Mutations in a minibinder against a DUF3793 domain-containing protein

The target is a DUF3793 domain-containing protein from Eubacteriales.

Target sequence: MSDKYLVDCCSGTLAAIKCASLFSCTPECDADLNDWIAEKNAELNTRGIHLYVLKRCESCALVYVFRISQLRRTLEDPKNRDFLLRYGYPVGTGDLYLCLSHLKERMRGCSSSTFPHEIGVFLGYPLCDVTGFIDNCGKNYTVSGLWKSYTGKEEAGRTFSRLNKCHHIYWQLWVSGRRSILQLTVAG

Starting binder sequence: MLTEKERELIRELREVASKRGFVLDSDDPEEVIEEALDFAQYFDDSYKLQNKFDKIIDKYREE

Structure prediction before any mutation:
């Protein structure tokens, strides 16, 4: 497993601009993936970054990379909790890993018609944009970038621009060898 | 009946999605396009997946 996935797909999360990121990869085997996940958690947990495998399929894995304190705050927000209860999430337990386990189960065997769009909450997208997307079946959005926004057109656009600039800068610094993953990771 | 061009679009979009462990259900060209783009929003801080889908879609629409 290569560390490139963290810079290429998760720069906003490393920089503390986003709560979390999701990426896909093609590990050689389960042991290679598990060893890499354990190594990255050992390195990055001190900076507040955790990795969790959301899905394992025949040739791919989906890895969720998140800032644990930000995710905890997201899941404790009453509006987010009320929304997630509709999808069976155990939000009242105070155990965020029970919520991640439920999301993992919702991801099992899903297809485009059954995809758990509530994952947007876990990715730090504003709740109104998550509910707007679901309520409108992905149509009638105000602006589109990293996600489809239904409110705050200018604010969402500034966020998309900031994330894109962060990715460009982080990629250049990492590829050139000027910064390691740890040096690119904001503590918190 | 789907044209050959429509079948190629669907096949290419499904291939990209399947490499990320995702299944696109629809056999309707416009619906499968929307499903692919909806899916892309969850995976990258970068626009790479969206760009892969967009290239396939643009090829379909320019012919």
């Amino acid at each position: 497993m290569s560390d490139k996935y963290l810079v290429d797909c998760c720069s906003g999360t490393l920089a503390a601009i986003k709560c979390a990121s999701l990426f896909s990869c093609t590990p050689e085997c389960d042991a290679d993936l598990n060893d890499w996940i354990a190594e990255k958690n050992a390195e990055l947990n001190t900076r507040g970054i955790h990795l969790y495998v959301l899905k394992r399929c025949e040739s791919c894995a989906l890895v969720y990379v998140f800032r644990i304190s930000q995710l905890r705050r997201t899941l404790e927000d009453p509006k987010n909790r009320d929304f997630l209860l509709r999808y069976g999430y155990p939000v009242g337990t105070g155990d965020l890993y029970l919520c991640l386990s439920h999301l993992k189960e919702r991801m099992r065997g899903c297809s485009s018609s059954t995809f758990p769009h509530e994952i947007g909450v876990f990715l730090g997208y504003p709740l109104c944009d998550v509910t707007g997307f679901i309520d409108n079946c992905g149509k009638n959005y105000t602006v589109s970038g990293l996600w489809k926004s239904y409110t705050g057109k200018e604010e969402a656009g500034r966020t998309f621009s900031r994330l894109n600039k962060c990715h460009h800068i982080y990629w250049q610094l990492w590829v050139s060898g000027r910064r390691s993953i740890l040096q690119l990771t904001v503590a918190g | 009946m789907l044209t050959e061009k429509e079948r190629e679009l669907i096949r290419e979009l499904r291939e990209v999605a399947s490499k990320r462990g995702f299944v696109l259900d629809s056999d309707d060209p416009e619906e499968v396009i929307e499903e692919a783009l909806d899916f892309a929003q969850y995976f990258d801080d970068s626009y790479k997946l969206q760009n892969k889908f967009d290239k396939i879609i643009d090829k379909y629409r320019e012919e």

All structures and effects on binding are computed, and none has been tested experimentally.

The first design introduces p.Arg20Glu, p.Glu35Asp, p.Tyr47Asp and p.Gln50Tyr into the starting binder, the initial reference. Arg20 rests against target Ser24, Glu35 hydrogen-bonds to target Ser112, and the other two make little or no contact. The takeaway is that predicted binding holds about steady, and the reference is unchanged. Glu20 hydrogen-bonds to target Ser24 and Asp35 retains target Ser112, suggesting that these serines accept different polar partners.

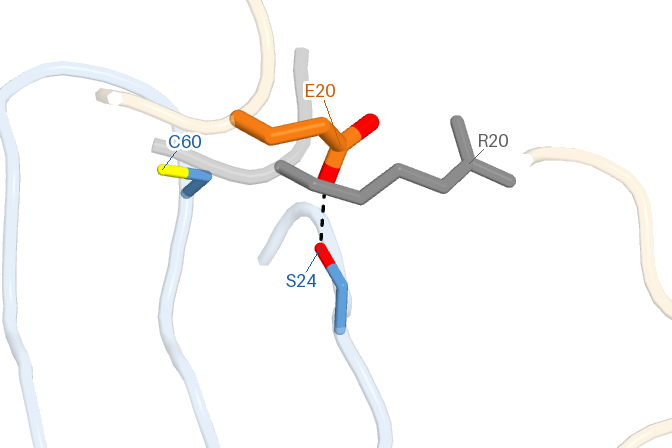
The p.Arg20Glu site, with the old side chain gray, the new one orange and target Ser24 and Cys60 blue. In every panel, a dashed line is a polar contact in that particular model; the description keeps to bonds found in a majority of the models.

The second design combines p.Gln41Ser, p.Phe43Ile, p.Asp45Ile and p.Ser46Lys. Gln41 lies against target Phe133, Phe43 against target Leu22, Phe23 and Leu62, and Asp45 against target Cys9, while Ser46 is peripheral. With these mutations, the binder is predicted to bind less tightly, and they are dropped. Ser41 loses target Phe133, Ile43 loses target Leu62, and Ile45 gives up a hydrogen bond to target Gly12. Reduced packing may contribute.

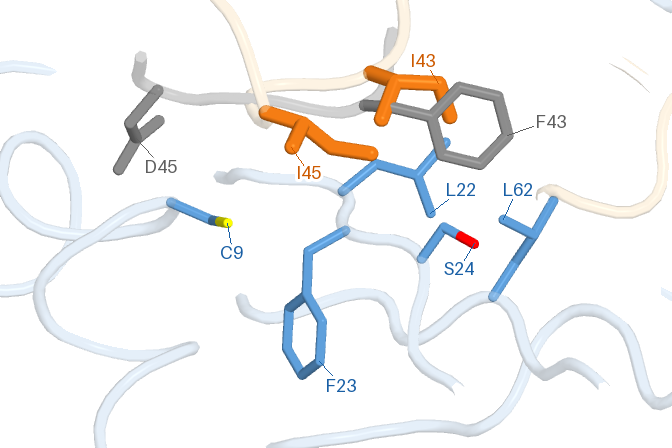
The p.Asp45Ile and p.Phe43Ile sites near target Cys9, Leu22, Phe23 and Leu62, with the old binder overlaid on the new pose.

The third design makes only p.Phe43Leu, replacing the ring that meets target Leu22, Phe23 and Leu62. This binder roughly matches the reference in predicted binding and is not adopted. Leu43 keeps target Leu22 and Phe23 and trades Leu62 for Ser24, so neither an aromatic ring nor that Leu62 contact seems essential.

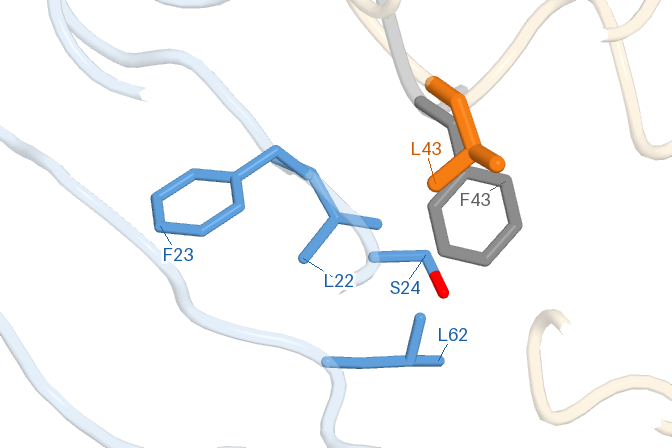
The p.Phe43Leu site with target Leu22, Phe23, Ser24 and Leu62.

Next, p.Asp45Leu replaces a loop residue that touches target Cys9 and hydrogen-bonds to the backbone of target Gly12. Engineered into the reference, it roughly preserves predicted binding and is not carried forward. Leu45 contacts target Cys9 and Leu146, and the added nonpolar packing may offset the lost bond.

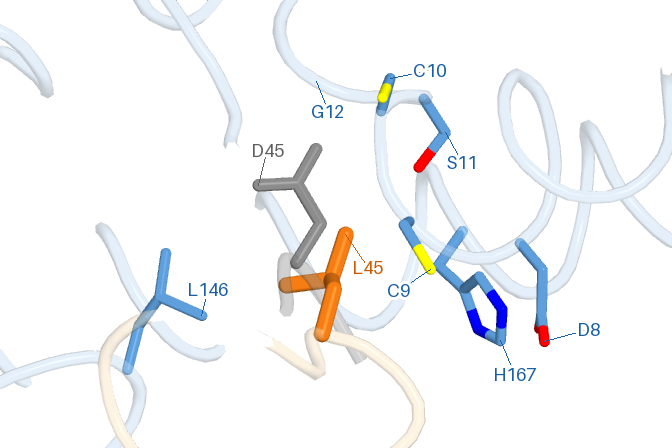
The p.Asp45Leu site with target Cys9, Gly12 and Leu146.

In the same loop, p.Asp44Tyr enlarges a residue that only grazes target Cys9, Leu22 and Leu146. Here predicted binding deteriorates, and Asp44 stays. Tyr44 lies against target Cys9, Leu146, Leu163 and His167 and hydrogen-bonds to the target backbone at Leu22 and Leu163. These richer contacts do not explain the decline.

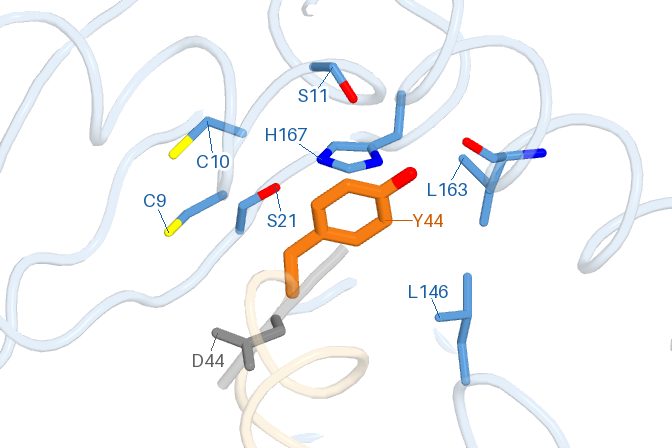
The p.Asp44Tyr site with target Cys9, Leu146, Leu163 and His167.

The sixth design places p.Lys48Arg in helix 3, where Lys48 forms a salt bridge with target Asp8. With this mutation, the binder is predicted to bind more tightly and becomes the reference. Arg48 keeps the bridge and adds a hydrogen bond to the same aspartate's backbone, probably because its broad guanidinium group offers more donors. Elsewhere, binder Gln41 gains contact with target Trp147, and binder Asp44 with target Lys18.

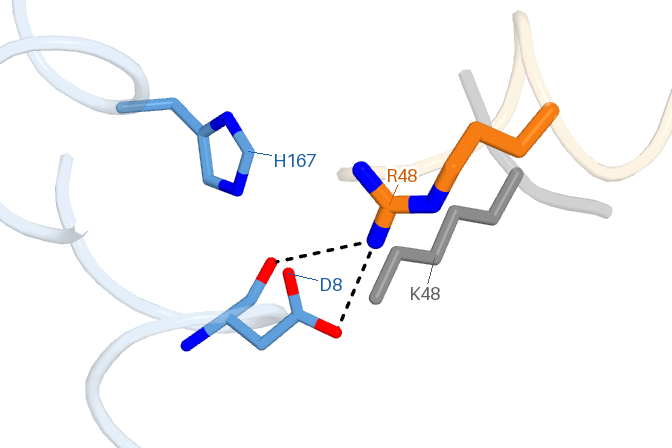
The p.Lys48Arg site with target Asp8 and His167.

The seventh design lengthens two acids through p.Asp25Glu and p.Asp38Glu. Loop residue Asp25 hydrogen-bonds to target Ser111 and Ser112, while Asp38 in helix 2 touches target Phe133 and pairs with target Lys148. This binder is predicted to underperform the reference by a wide margin and is discarded. Glu25 loses the serine bonds and Glu38 the salt bridge. The extra methylenes may misplace the carboxylates, although their effects cannot be separated.

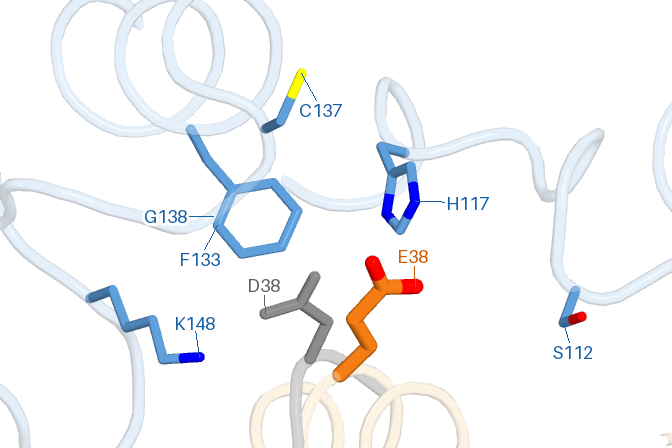
The p.Asp38Glu site with target Phe133 and Lys148.

The eighth design carries p.Asp25Asn, p.Glu34Pro, p.Tyr42Phe and p.Arg48Leu. Asp25 and Arg48 engage the target serines and Asp8, respectively, and Glu34 skims target Lys139. Tyr42 sits among target Phe115, His117, Ile119, Leu123 and Tyr125, hydrogen-bonding to the histidine. Built into the reference, these mutations greatly loosen predicted binding and are rejected. No reliable pose emerges, so the new contacts are unknown. Loss of the tyrosine hydroxyl, loss of charges and a proline in helix 2 are all possible causes.

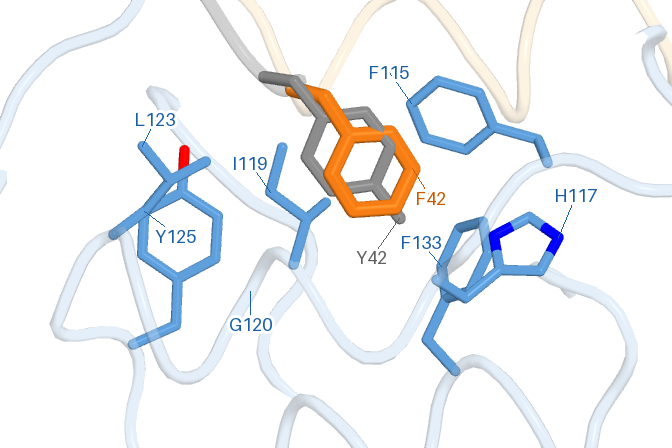
The p.Tyr42Phe site with target Phe115, His117, Ile119, Leu123 and Tyr125.

The ninth design comprises p.Val23Tyr, p.Asp25His, p.Gln41Thr and p.Asp44Val. Asp25 and the Val23 backbone bond to target Ser112, Gln41 meets target Tyr125, Phe133 and Trp147, and Asp44 engages target Cys9, Lys18 and Ser21. The upshot is that predicted binding deteriorates sharply, and the reference stands. The binder cannot be placed with confidence, so contacts offer no explanation.

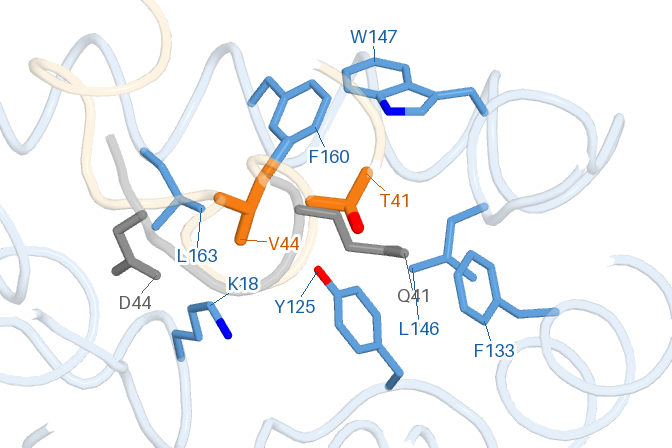
The p.Asp44Val and p.Gln41Thr sites with target Lys18, Tyr125, Phe133 and Trp147.

The tenth design pairs p.Leu24Ala with p.Asp38Asn. Leu24 only brushes target Ser112, whereas Asp38 contacts target Phe133 and forms the salt bridge with target Lys148. With both mutations, the binder is expected to bind more tightly and becomes the reference. Ala24 remains marginal, and Asn38 keeps the packing while hydrogen-bonding to the lysine. Length may therefore matter more than charge at position 38, but neither mutation is tested alone. Binder Arg48 loses its bond to the target backbone but keeps its salt bridge.

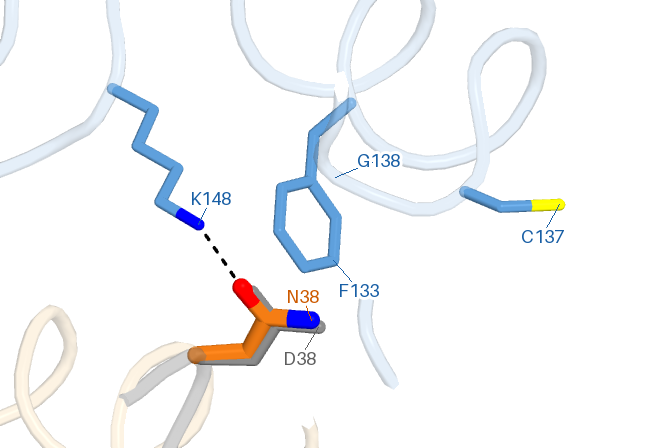
The p.Asp38Asn site with target Phe133 and Lys148.

The eleventh design adds p.Asp27Glu, p.Phe43Leu, p.Asp44Gly and p.Tyr47Lys. Asp27 has no stable target contact, Phe43 covers the patch around target Leu22, Asp44 forms a salt bridge with target Lys18, and Tyr47 touches target Gly145. This binder is predicted to outbind the reference and replaces it. Gly44 gives up the bridge and makes a backbone-to-backbone hydrogen bond with target Leu22, while Leu43 contacts target Leu22, Phe23 and Ser24. Glu27 and Lys47 have no lasting target partners. Glycine may let the loop settle closer, but Tyr44 makes the same bond and fares worse, so that bond alone cannot explain the gain.

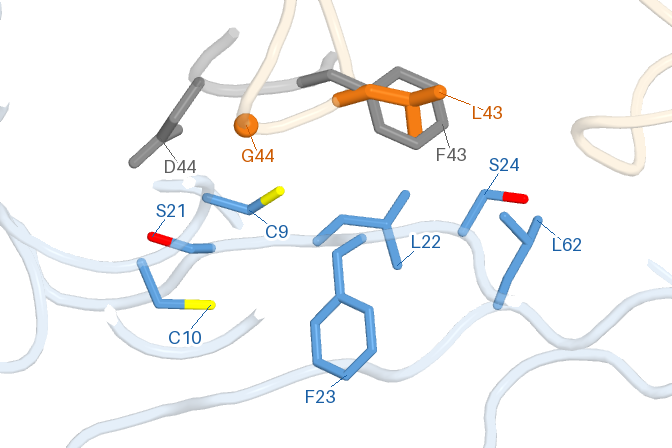
The p.Asp44Gly and p.Phe43Leu sites with target Cys9, Leu22, Phe23 and Ser24.

The twelfth design contains p.Arg20Gln, p.Phe22Pro, p.Leu43Val and p.Ser46Glu. Arg20 and Leu43 both meet target Ser24, Phe22 lies against target Leu62 and Phe115, and Ser46 bonds to the backbone of target Leu146. Introduced into the reference, the mutations loosen predicted binding and are not kept. The pose shifts, with Pro22 moving to target Cys110, Ser111 and Ser112. Gln20 and Val43 lose target Ser24, and Glu46 lacks the backbone bond. Smaller residues at 22 and 43 may fill the hydrophobic surface poorly.

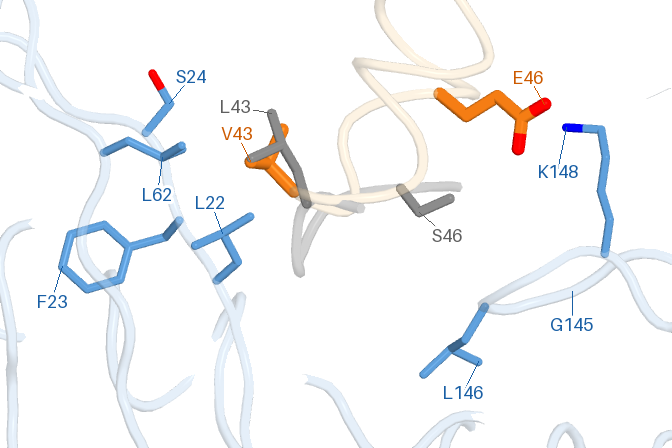
The p.Leu43Val and p.Ser46Glu sites with target Leu22, Phe23, Gly145 and Leu146.

The thirteenth design makes p.Ser26Glu, p.Gln41Leu, p.Tyr42Ala and p.Arg48Ile. Ser26 scarcely reaches target Ser112, Gln41 lies against target Phe133 and Trp147, Tyr42 fills the pocket at target His117, and Arg48 pairs with target Asp8. In this case predicted binding deteriorates greatly, and the reference is retained. The pose is too uncertain to assign contacts, but emptying the pocket and removing the salt bridge are plausible causes.

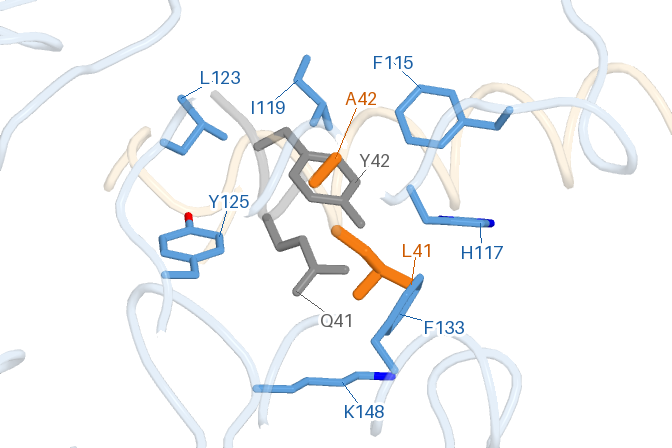
The p.Tyr42Ala and p.Gln41Leu sites with target Phe115, His117, Tyr125 and Phe133.

The fourteenth design joins p.Lys19Pro, p.Phe22Glu, p.Val23Ile and p.Leu43Ile. Lys19 and Val23 make only glancing contacts, whereas Phe22 covers target Leu62 and Phe115, and Leu43 covers target Leu22, Phe23 and Ser24. With these mutations, the binder is predicted to bind far less tightly and is set aside. In an altered pose, Glu22 forms a salt bridge with target Lys55, binder Gly21 loses its bond to that lysine, and Ile43 misses target Ser24. The bridge may not repay the lost aromatic packing, and proline may also disturb helix 1.

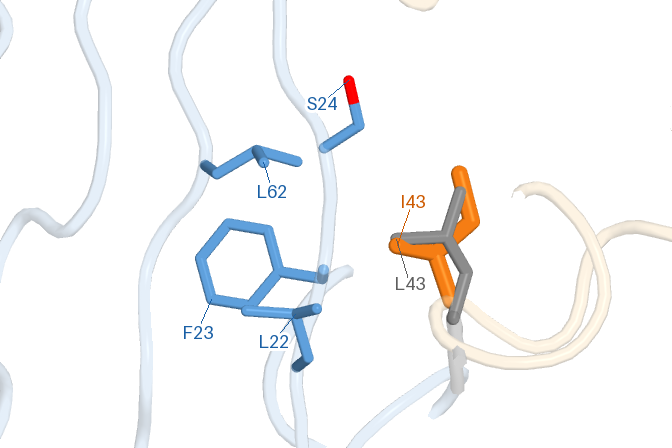
The p.Leu43Ile site with target Leu22, Phe23, Ser24 and Leu62.

The fifteenth design carries p.Gly21Ile, p.Phe22Met, p.Tyr42Val and p.Asp45Trp. The Gly21 backbone bonds to target Lys55, Phe22 and Tyr42 share target Phe115, and Asp45 touches target Cys9. This binder falls far short of the reference in predicted binding and is not adopted. It repositions, with Ile21 losing the lysine bond and Val42 losing target His117 and Tyr125. Met22 retains target Leu62, and Trp45 reaches target Leu146, Trp147 and Lys148. The new packing apparently cannot compensate for a partly filled pocket and an altered loop.

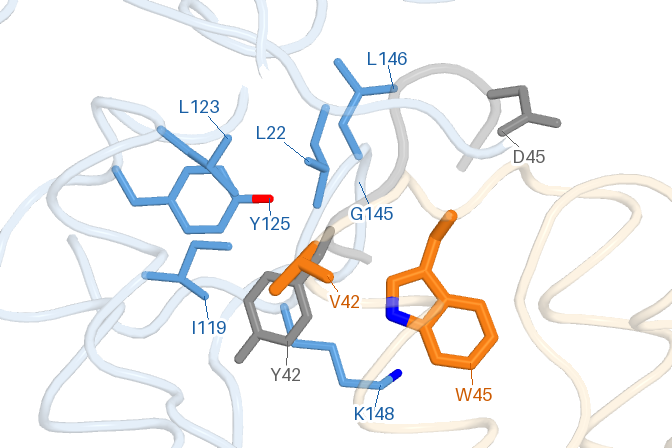
The p.Tyr42Val and p.Asp45Trp sites with target Ile119, Leu123, Tyr125, Leu146 and Lys148.

The best design overall is the eleventh, which is predicted to bind far better than the starting binder. It carries p.Leu24Ala, p.Asp27Glu, p.Asp38Asn, p.Phe43Leu, p.Asp44Gly, p.Tyr47Lys and p.Lys48Arg.

Final binder sequence: MLTEKERELIRELREVASKRGFVADSEDPEEVIEEALNFAQYLGDSKRLQNKFDKIIDKYREE

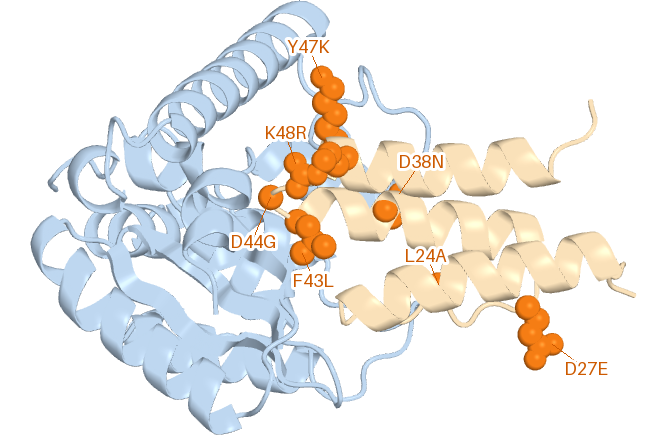
The final complex, with the target pale blue, the binder pale orange and side chains that differ from the start as orange spheres.

The predictions favor a hydrophobic center made of binder Tyr42 in the pocket at target His117, Phe22 against target Leu62 and Phe115, and leucine or phenylalanine at 43 against target Leu22 and Phe23. Around it, they favor Asp25 beside target Ser112, a short polar residue such as Asn38 beside target Lys148, Gln41 against target Phe133 and Trp147, and arginine at 48 facing target Asp8. Glycine appears to suit position 44, and position 45 tolerates leucine. They disfavor tyrosine at 44 and, on the weaker evidence of combined mutations, beta-branched residues at 43, longer acids at 25 and 38, nonpolar residues at 48, prolines in the helices, and replacement of Phe22, Asp25, Gln41 or Tyr42.